# Shaping a Minibinder Against Dihydrofolate Reductase

The target is dihydrofolate reductase from Entomoplasmatales, an enzyme that regenerates tetrahydrofolate. The site combines a helix with neighbouring loops, and the binder is a 73-residue helical protein. All structures and binding outcomes here are computed, not measured.

Target sequence: MIKLVWAQSMNGVIAKDNNLPWNIKEEMQHFVKTTINHDVLMGRKTWDSLYQKPLKHRKNIVLSHQKNLQLPEGVLLISDLNNFIKPYQNSSKELIVIGGREVFDLVLPYADELIVSYIKDNYVGDIYAPNINSDEWHSTSVEPHLLFDVVTYVRNS

Starting binder: PSDAEIVREAFEFLQSRGPPSDADVEEVMRELRRYGPRVRAIADQLLDRLFDAGDSQRGSLLIEYIVELDQEN

Folding the sequences together gives this model.
């Protein structure tokens, strides 16, 4: 079971200068609640952007081709995405991908679910969310909040 | 003491520390748990106070412990 999890602005922004351009308490709570006790995959830039790392109570997995990358004990470095994700395909074992854009693009063809927070404003940014093709994906739920909505997508049959 | 007094003390403790630290937030949460059922409401008010002060780094650390509390219940 492979899930992509991200937050984006109304105009599709997911980052500015390797940070979130917004600061929304309830969206941070949603992120932690969604990811805690799961295996979490991220790119090197996303890893570098974390305030607290490794993320507590989650198996942290970093995708990078840097062979000399120093990571804390318990953090898994991978360079071969296709072999790494095989145990999660057609399995109840869950992998949650949290970014960035390049890692989203690489994993999207294998994803079973997208869990997307839509922040209710426009922001200036330099990294944008993947396009969700309505021919391939449909929403199954919308969880409304004051400053954002969480939309869950699954693949079309 | 009132929830507001507890929140003020916890906030002042955290603001008196150096850089944001998981250990300091953990210590605060350990002390807050001594108030039993009140801990969740107090932690929410502390979180609001931290975000209102622009301290999103300590705020994000506190969120981890709040989610842990919710999973315990």
């Amino acid at each position: 079971m492979i899930k992509l999890v991200w937050a984006q602005s109304m105009n599709g922004v997911i980052a500015k200068d390797n940070n979130l351009p917004w600061n929304i308490k309830e969206e941070m709570q949603h992120f932690v609640k969604t990811t805690i006790n799961h295996d979490v995959l991220m790119g090197r830039k996303t890893w570098d952007s974390l305030y607290q790392k490794p993320l507590k109570h989650r198996k942290n997995i970093v995708l990078s081709h840097q062979k000399n990358l120093q990571l804390p004990e318990g953090v898994l470095l991978i360079s071969d995405l296709n072999n790494f994700i095989k145990p999660y395909q057609n399995s109840s074992k869950e992998l949650i991908v949290i970014g960035g854009r390049e890692v989203f693009d690489l994993v999207l063809p294998y994803a079973d679910e997208l869990i997307v927070s839509y922040i209710k404003d426009n922001y200036v940014g330099d990294i944008y969310a993947p396009n969700i093709n309505s021919d391939e994906w449909h929403s199954t739920s919308v969880e409304p909040h004051l400053l954002f909505d969480v939309v869950t997508y699954v693949r079309n049959s | 003491p009132s929830d507001a007094e507890i929140v003020r003390e916890a906030f002042e403790f955290l603001q008196s520390r150096g850089p944001p630290s998981d250990a300091d937030v953990e210590e605060v949460m350990r002390e807050l748990r001594r108030y039993g059922p009140r801990v969740r409401a107090i932690a929410d008010q502390l979180l609001d106070r931290l975000f209102d002060a622009g301290d999103s780094q300590r705020g994000s650390l506190l969120i981890e412990y709040i989610v842990e509390l919710d999973q315990e219940n």

The target's helix presents Lys25, Met28, Gln29 and Val32, mainly to the binder's third and fourth helices. Its loops contribute Asn23, Ile36, Asn37 and residues from Tyr51 to Arg58. Each step makes substitutions in the incumbent, the best binder so far, and is judged against it.

## The fourth helix and its surroundings

Step 1 changes Gln57 to Met, Ile63 to Val, Glu64 to Ile and Ile66 to Ala. Gln57 rests on the target's Tyr51, Ile63 on its Met28, Gln29 and Val32, and Glu64 touches its Val32 and pairs with its Arg58; Ile66 has no regular partner. The set is predicted to diminish binding sharply, leaving no reliable bound structure. Lost packing and charge pairing could both contribute.

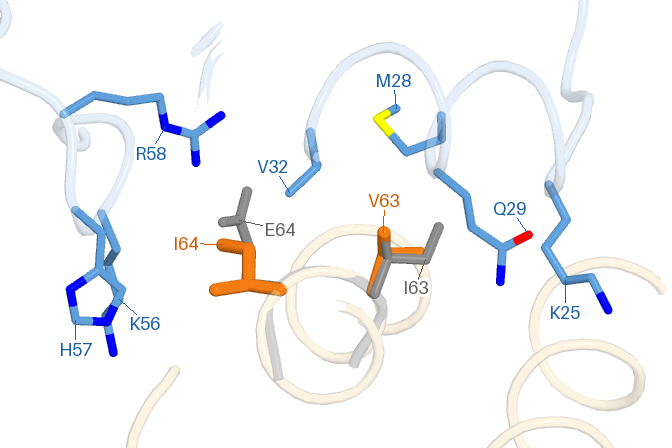
Ile63 to Val and Glu64 to Ile near the target's Met28, Val32 and Arg58, with old side chains gray, new ones orange and target residues blue. The close-ups each come from a single predicted structure, whose polar contacts are dashed; the discussion ignores those that don't recur across predictions.

Step 2 repeats Gln57 to Met and Ile66 to Ala, adding Val67 to Trp and Glu68 to Leu. Val67 lies against the target's Val32 and Ile36, while Glu68 forms a salt bridge with its Lys56 and a hydrogen bond with its His57. Predicted binding falls steeply, and the binder cannot be placed with confidence. Tryptophan may be too bulky, and leucine cannot replace those polar bonds.

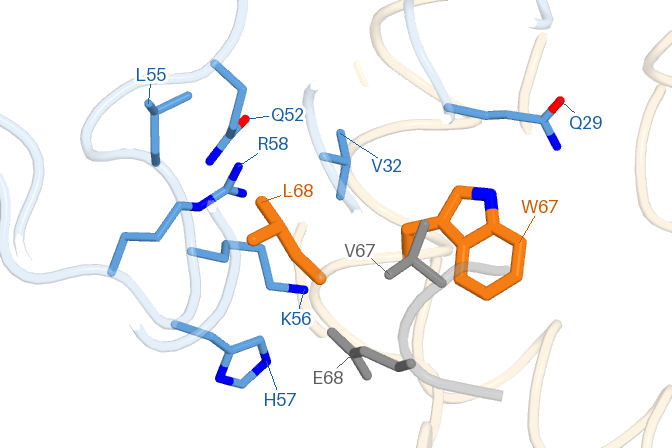
Val67 to Trp and Glu68 to Leu, laid onto the earlier pose, near the target's Val32, Lys56 and His57.

Step 3 changes Leu61, which packs against the target's Gln52, to Arg, and Glu68, partner of its Lys56 and His57, to Gly. The pair is predicted to diminish binding. Arg61 hydrogen-bonds to the target's Gln52 but brings positive charge close to its Lys56, which loses its bonds to the binder's Asp22, Tyr65 and residue 68. That lysine seems to prefer acidic neighbours.

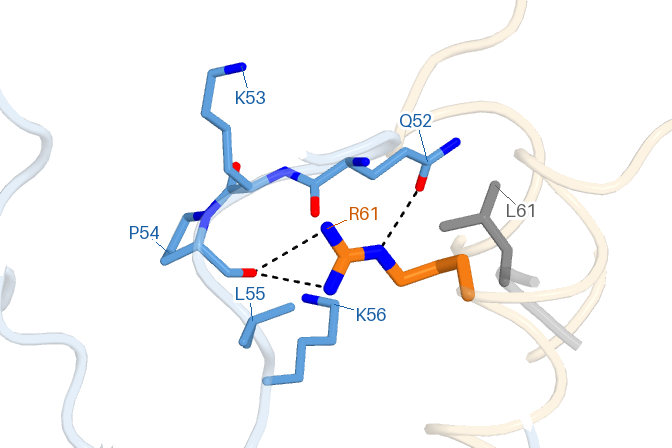
Leu61 to Arg beside the target's Gln52 and Lys56.

Step 4 changes Asp48 to Ile, Gln57 to Val, Val67 to Ile and Glu68 to Thr. Asp48 pairs with the target's Lys25, and the others meet its Tyr51, Val32/Ile36 and Lys56/His57, respectively. Modelled binding is greatly diminished, and no dependable pose emerges. Removing acids from both lysines is a plausible cause.

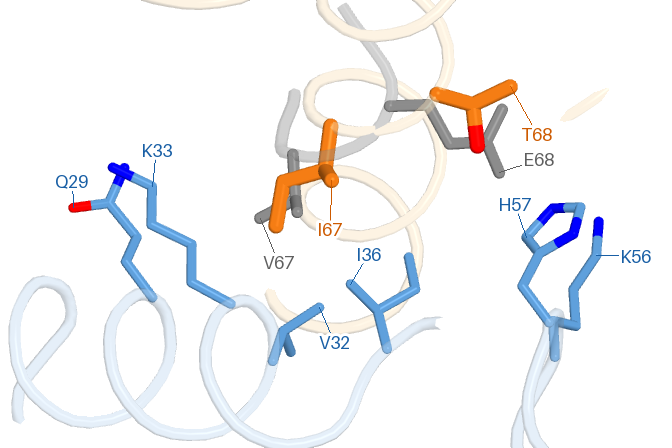
Val67 to Ile and Glu68 to Thr near the target's Val32, Ile36, Lys56 and His57.

## The first helix

Step 5 changes Ala4 to Glu and Gln15 to Glu, where neither original residue holds a contact with the target. Predicted binding is essentially unchanged. The glutamates find no partners either, so their charge probably lies too far away to matter. The starting design remains the incumbent.

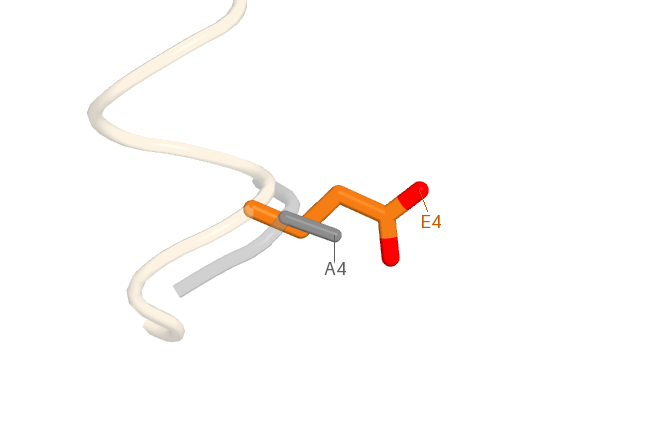
Ala4 to Glu, with no target residue near enough to be drawn.

## The faces toward Met28 and Arg58

Step 6 changes Ser60, which only grazes the target's Met28, to Met. This is predicted to boost binding. Met60 packs against the target's Met28 and Phe31, suggesting that its long, flexible, nonpolar side chain fills space that serine leaves empty. The substitution is carried forward.

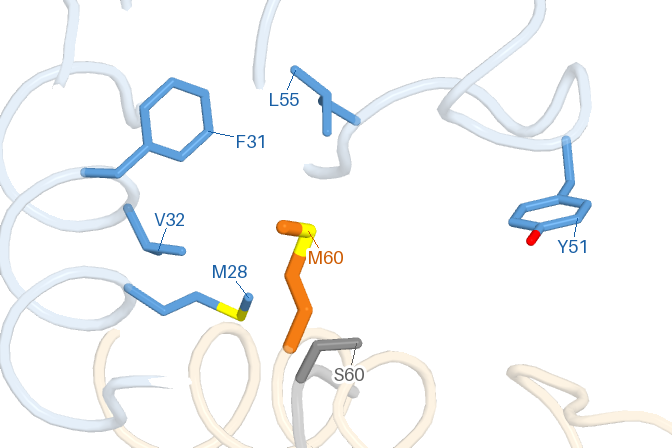
Ser60 to Met beside the target's Met28 and Phe31.

Step 7 changes Ser21 to Asn, Ser56 to Asn, Glu64 to Arg and Gln71 to Met. Ser21 brushes the target's Lys53, and Ser56 its Asn23 and Met28. Gln71 hydrogen-bonds to the target's Asn37, while Glu64 now bonds to its Lys56 backbone as well as its Arg58. A large loss of binding is predicted, with no trustworthy placement. Charge reversal at position 64, facing two basic residues, is a likely contributor.

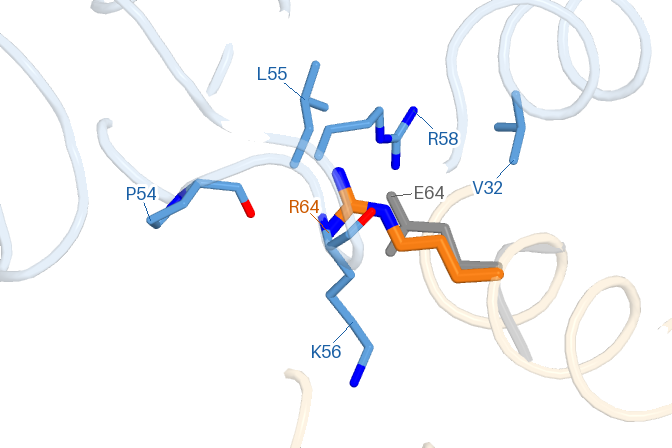
Glu64 to Arg, laid onto the earlier pose, near the target's Lys56 and Arg58.

Step 8 changes Ser56 to Val and Glu64 to His, replacing the light touch on the target's Asn23 and Met28 and the salt bridge to its Arg58. Together they are predicted to diminish binding. Val56 packs on the target's Asn23, Met28 and Tyr51, and His64 hydrogen-bonds to its Gln52 and Arg58. These gains may not repay the loss of glutamate's hold on both its Lys56 and Arg58.

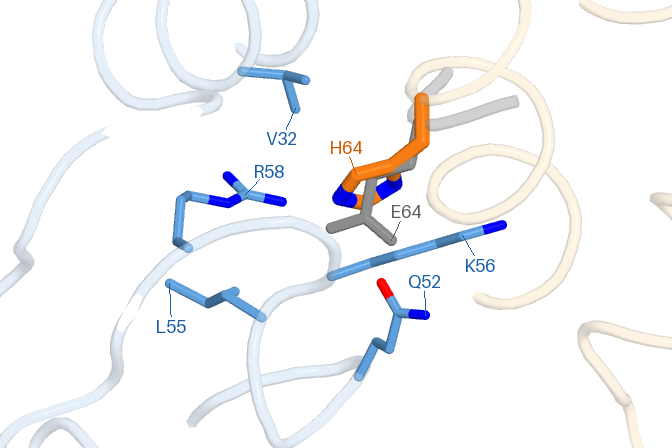
Glu64 to His among the target's Val32, Gln52, Lys56 and Arg58.

Step 9 changes Glu64 to Pro and Gln71 to Leu, where the old residues bond to the target's Lys56 backbone and Arg58, and to its Asn37, respectively. Predicted binding is diminished. Leu71 reaches the target's Ile36, but Pro64 hardly meets its neighbours. Proline lacks a backbone NH and may also distort the helix.

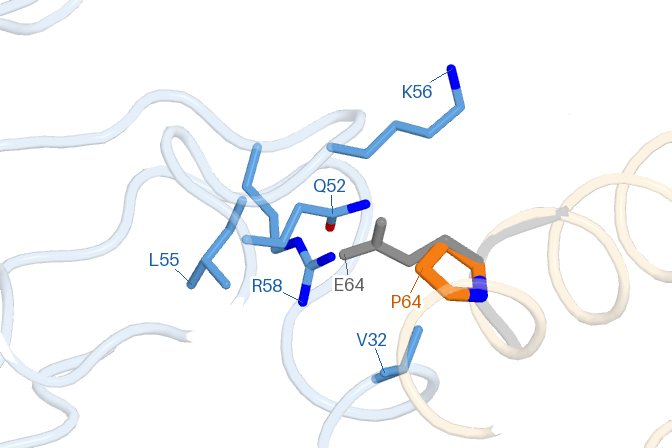
Glu64 to Pro near the target's Val32, Lys56 and Arg58.

Step 10 changes Val67, now packed against the target's Ile36, to Gly. This substitution is predicted to diminish binding. Glycine keeps no steady contact, and in this design nothing appears to make up for the vacated nonpolar surface.

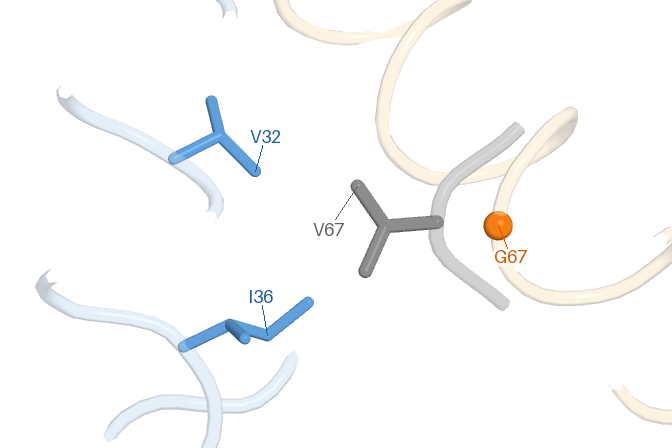
Val67 to Gly beside the target's Val32 and Ile36.

## The third helix and the basic loop

Step 11 changes Phe51 to Ser. The binder's phenylalanine covers the target's Asn23, Ile24, Lys25 and Met28, and its backbone hydrogen-bonds to that asparagine. Computed binding drops drastically, and no convincing complex forms. The ring is probably an anchor that a small polar side chain cannot replace.

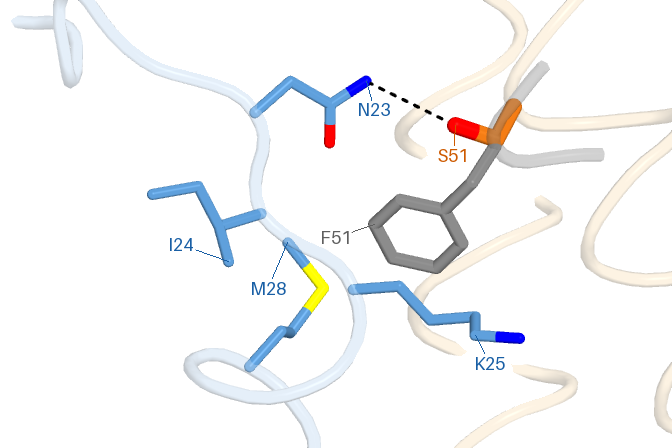
Phe51 to Ser beside the target's Asn23, Ile24, Lys25 and Met28.

Step 12 changes Pro20 to Gly, Ser56 to Leu, Glu64 to Gln and Tyr65 to Leu. Pro20's backbone bonds to the target's Lys53, Ser56 skims its Asn23 and Met28, Glu64 engages its Val32, Lys56 and Arg58, and Tyr65 bonds to its Lys56. Predicted binding stays about level, and the incumbent stands. Gly20 and Leu65 lose contact, but Leu56 meets the target's Tyr51. Gln64 keeps the packing and backbone bond without the salt bridge, suggesting that glutamate's shape matters alongside its charge.

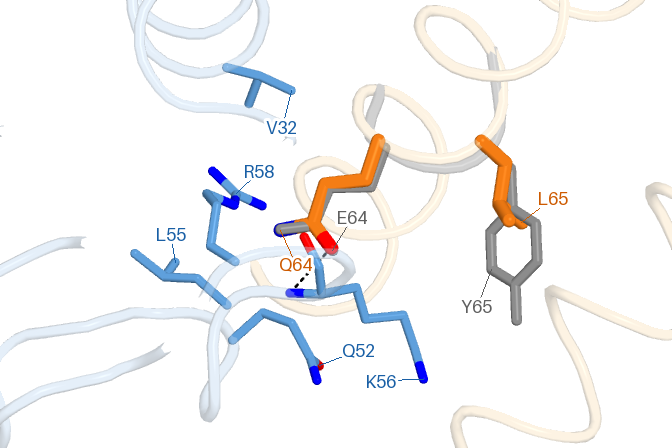
Glu64 to Gln and Tyr65 to Leu near the target's Val32, Lys56 and Arg58.

Step 13 changes Asp22 to Leu, Phe51 to Leu, Met60 to Leu and Ile63 to Val. Asp22 pairs with the target's Lys56, and the other three surround its Met28. The combination is predicted to diminish binding. Val63 keeps its partners, but Leu51 loses the target's Ile24, and Leu60 loses its Phe31 and scarcely reaches its Met28. Thinner packing may outweigh the salt bridges gained elsewhere.

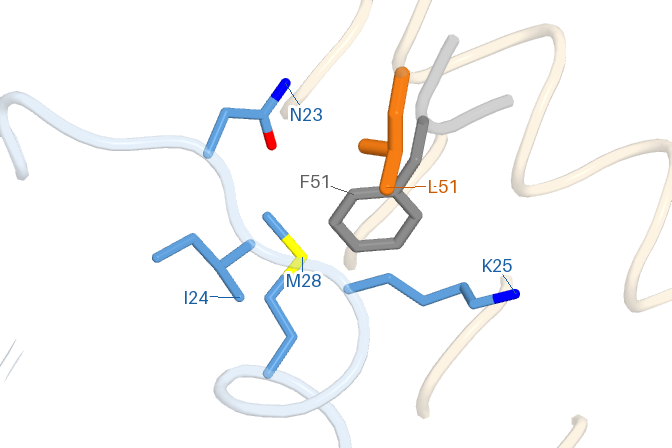
Phe51 to Leu beside the target's Asn23, Ile24, Lys25 and Met28.

Step 14 changes Phe51 to Tyr, Met60 to Ser, Glu64 to Asp and Tyr65 to Phe. The first two pack on the target's Met28, and the others hydrogen-bond to its Lys56. Binding is predicted to diminish greatly. The new tyrosine misses the target's Met28, and Ser60 misses its Phe31. Asp64 keeps the salt bridge, but both hydrogen bonds to the target's Lys56 disappear. These losses probably add up.

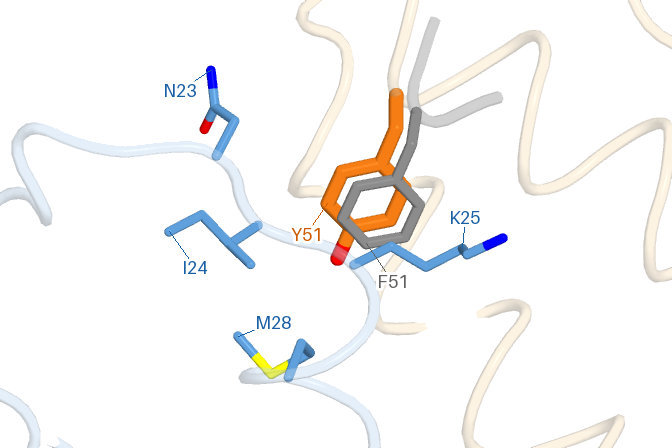
Phe51 to Tyr near the target's Asn23, Lys25 and Met28.

## The two ends of the fourth helix

Step 15 changes Ile42, which has no lasting target contact, to Leu, and Gln57, which rests on the target's Tyr51, to Asn. The pair is predicted to boost binding, and both substitutions join the incumbent. Leu42 and Asn57 gain no partners, so their own contacts do not explain the result. A small repositioning may help, since the binder's Asp22 and Glu26 now pair with the target's Lys53 and Lys56, respectively.

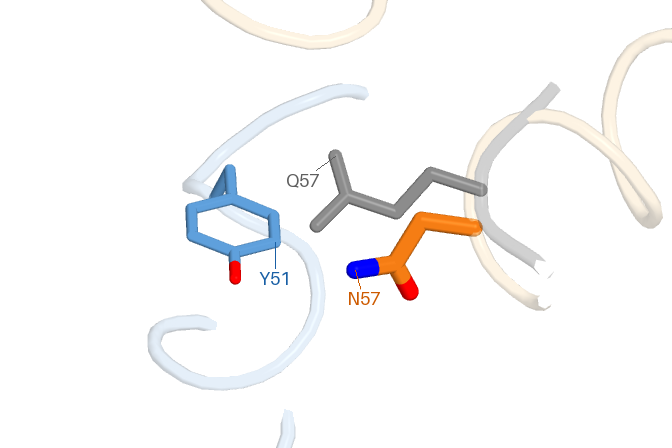
Gln57 to Asn beside the target's Tyr51.

Step 16 changes Pro19 to Glu, Asp52 to Glu, Val67 to Gly and Gln71 to Leu. The first two have no steady partners, Val67 packs on the target's Ile36, and Gln71 now just brushes its Asn37. A boost in binding is predicted, and all four are retained. The glutamates make no contacts and Gly67 very little, but Leu71 settles against the target's Ile36, Asn37 and His57. Leucine may take over the packing that valine gives up, which would reconcile this result with step 10, although no single substitution can be credited.

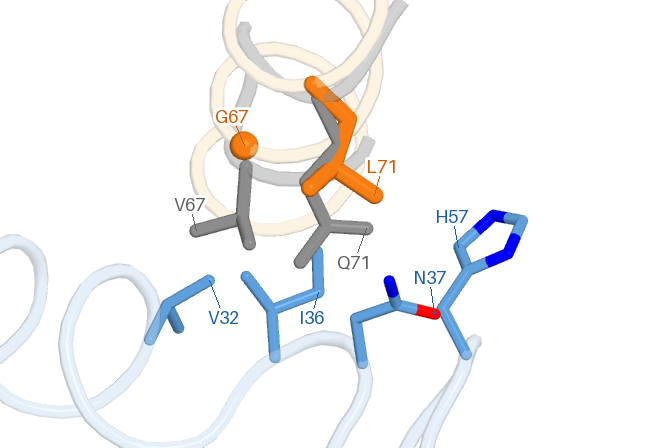
Gln71 to Leu and Val67 to Gly near the target's Ile36, Asn37 and His57, with the old binder laid onto the new pose.

Step 17 changes Glu64, still paired with the target's Arg58, to Tyr. This is predicted to diminish binding severely, and no reliable pose remains. Since neutral glutamine is tolerated in step 12, the ring's bulk probably matters in addition to the lost charge.

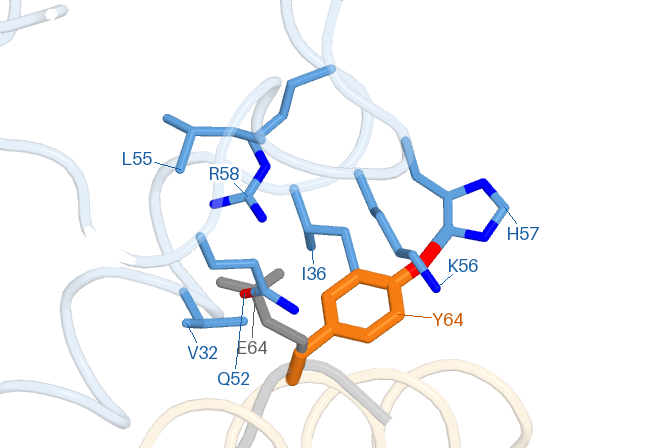
Glu64 to Tyr near the target's Val32, Lys56 and Arg58.

## What the target wants

The best design comes from step 16. It carries Glu19, Leu42, Glu52, Asn57, Met60, Gly67 and Leu71, and is predicted to bind far better than the start, with a confidently modelled interface.

Final binder: PSDAEIVREAFEFLQSRGEPSDADVEEVMRELRRYGPRVRALADQLLDRLFEAGDSNRGMLLIEYIGELDLEN

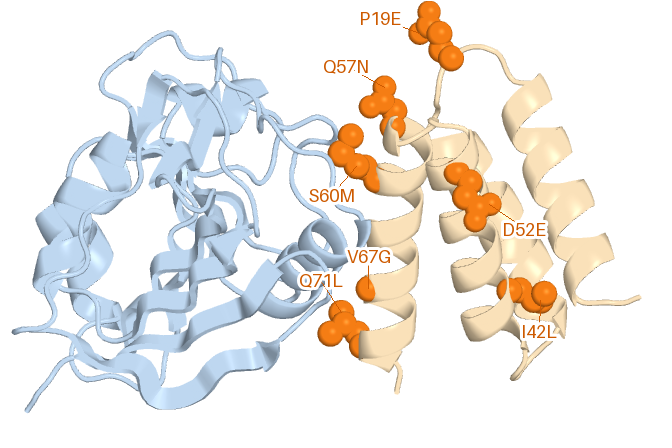
The final complex, with the target pale blue, the binder pale orange and side chains that differ from the start as orange spheres.

The predictions favor a nonpolar centre around the target's Met28, formed by the binder's Phe51, Met60 and Ile63. Single substitutions support the aromatic ring at 51 and the long side chain at 60. They also favor keeping the target's Ile36 covered, by Val67 or, in the final design, Leu71. The binder's Asn57 and Leu61 pack on the target's Tyr51.

Around this centre, the favored designs keep acids: Asp48 for the target's Lys25, Asp22 for its Lys56, Glu64 for its Arg58 and Glu68 for its His57. Position 64 appears especially selective, with glutamine the only replacement seen without a predicted loss. The predictions argue against serine at 51, a bulky ring at 64, added positive charge near the target's Lys56 and Arg58, and uncovering its Ile36 without replacement packing.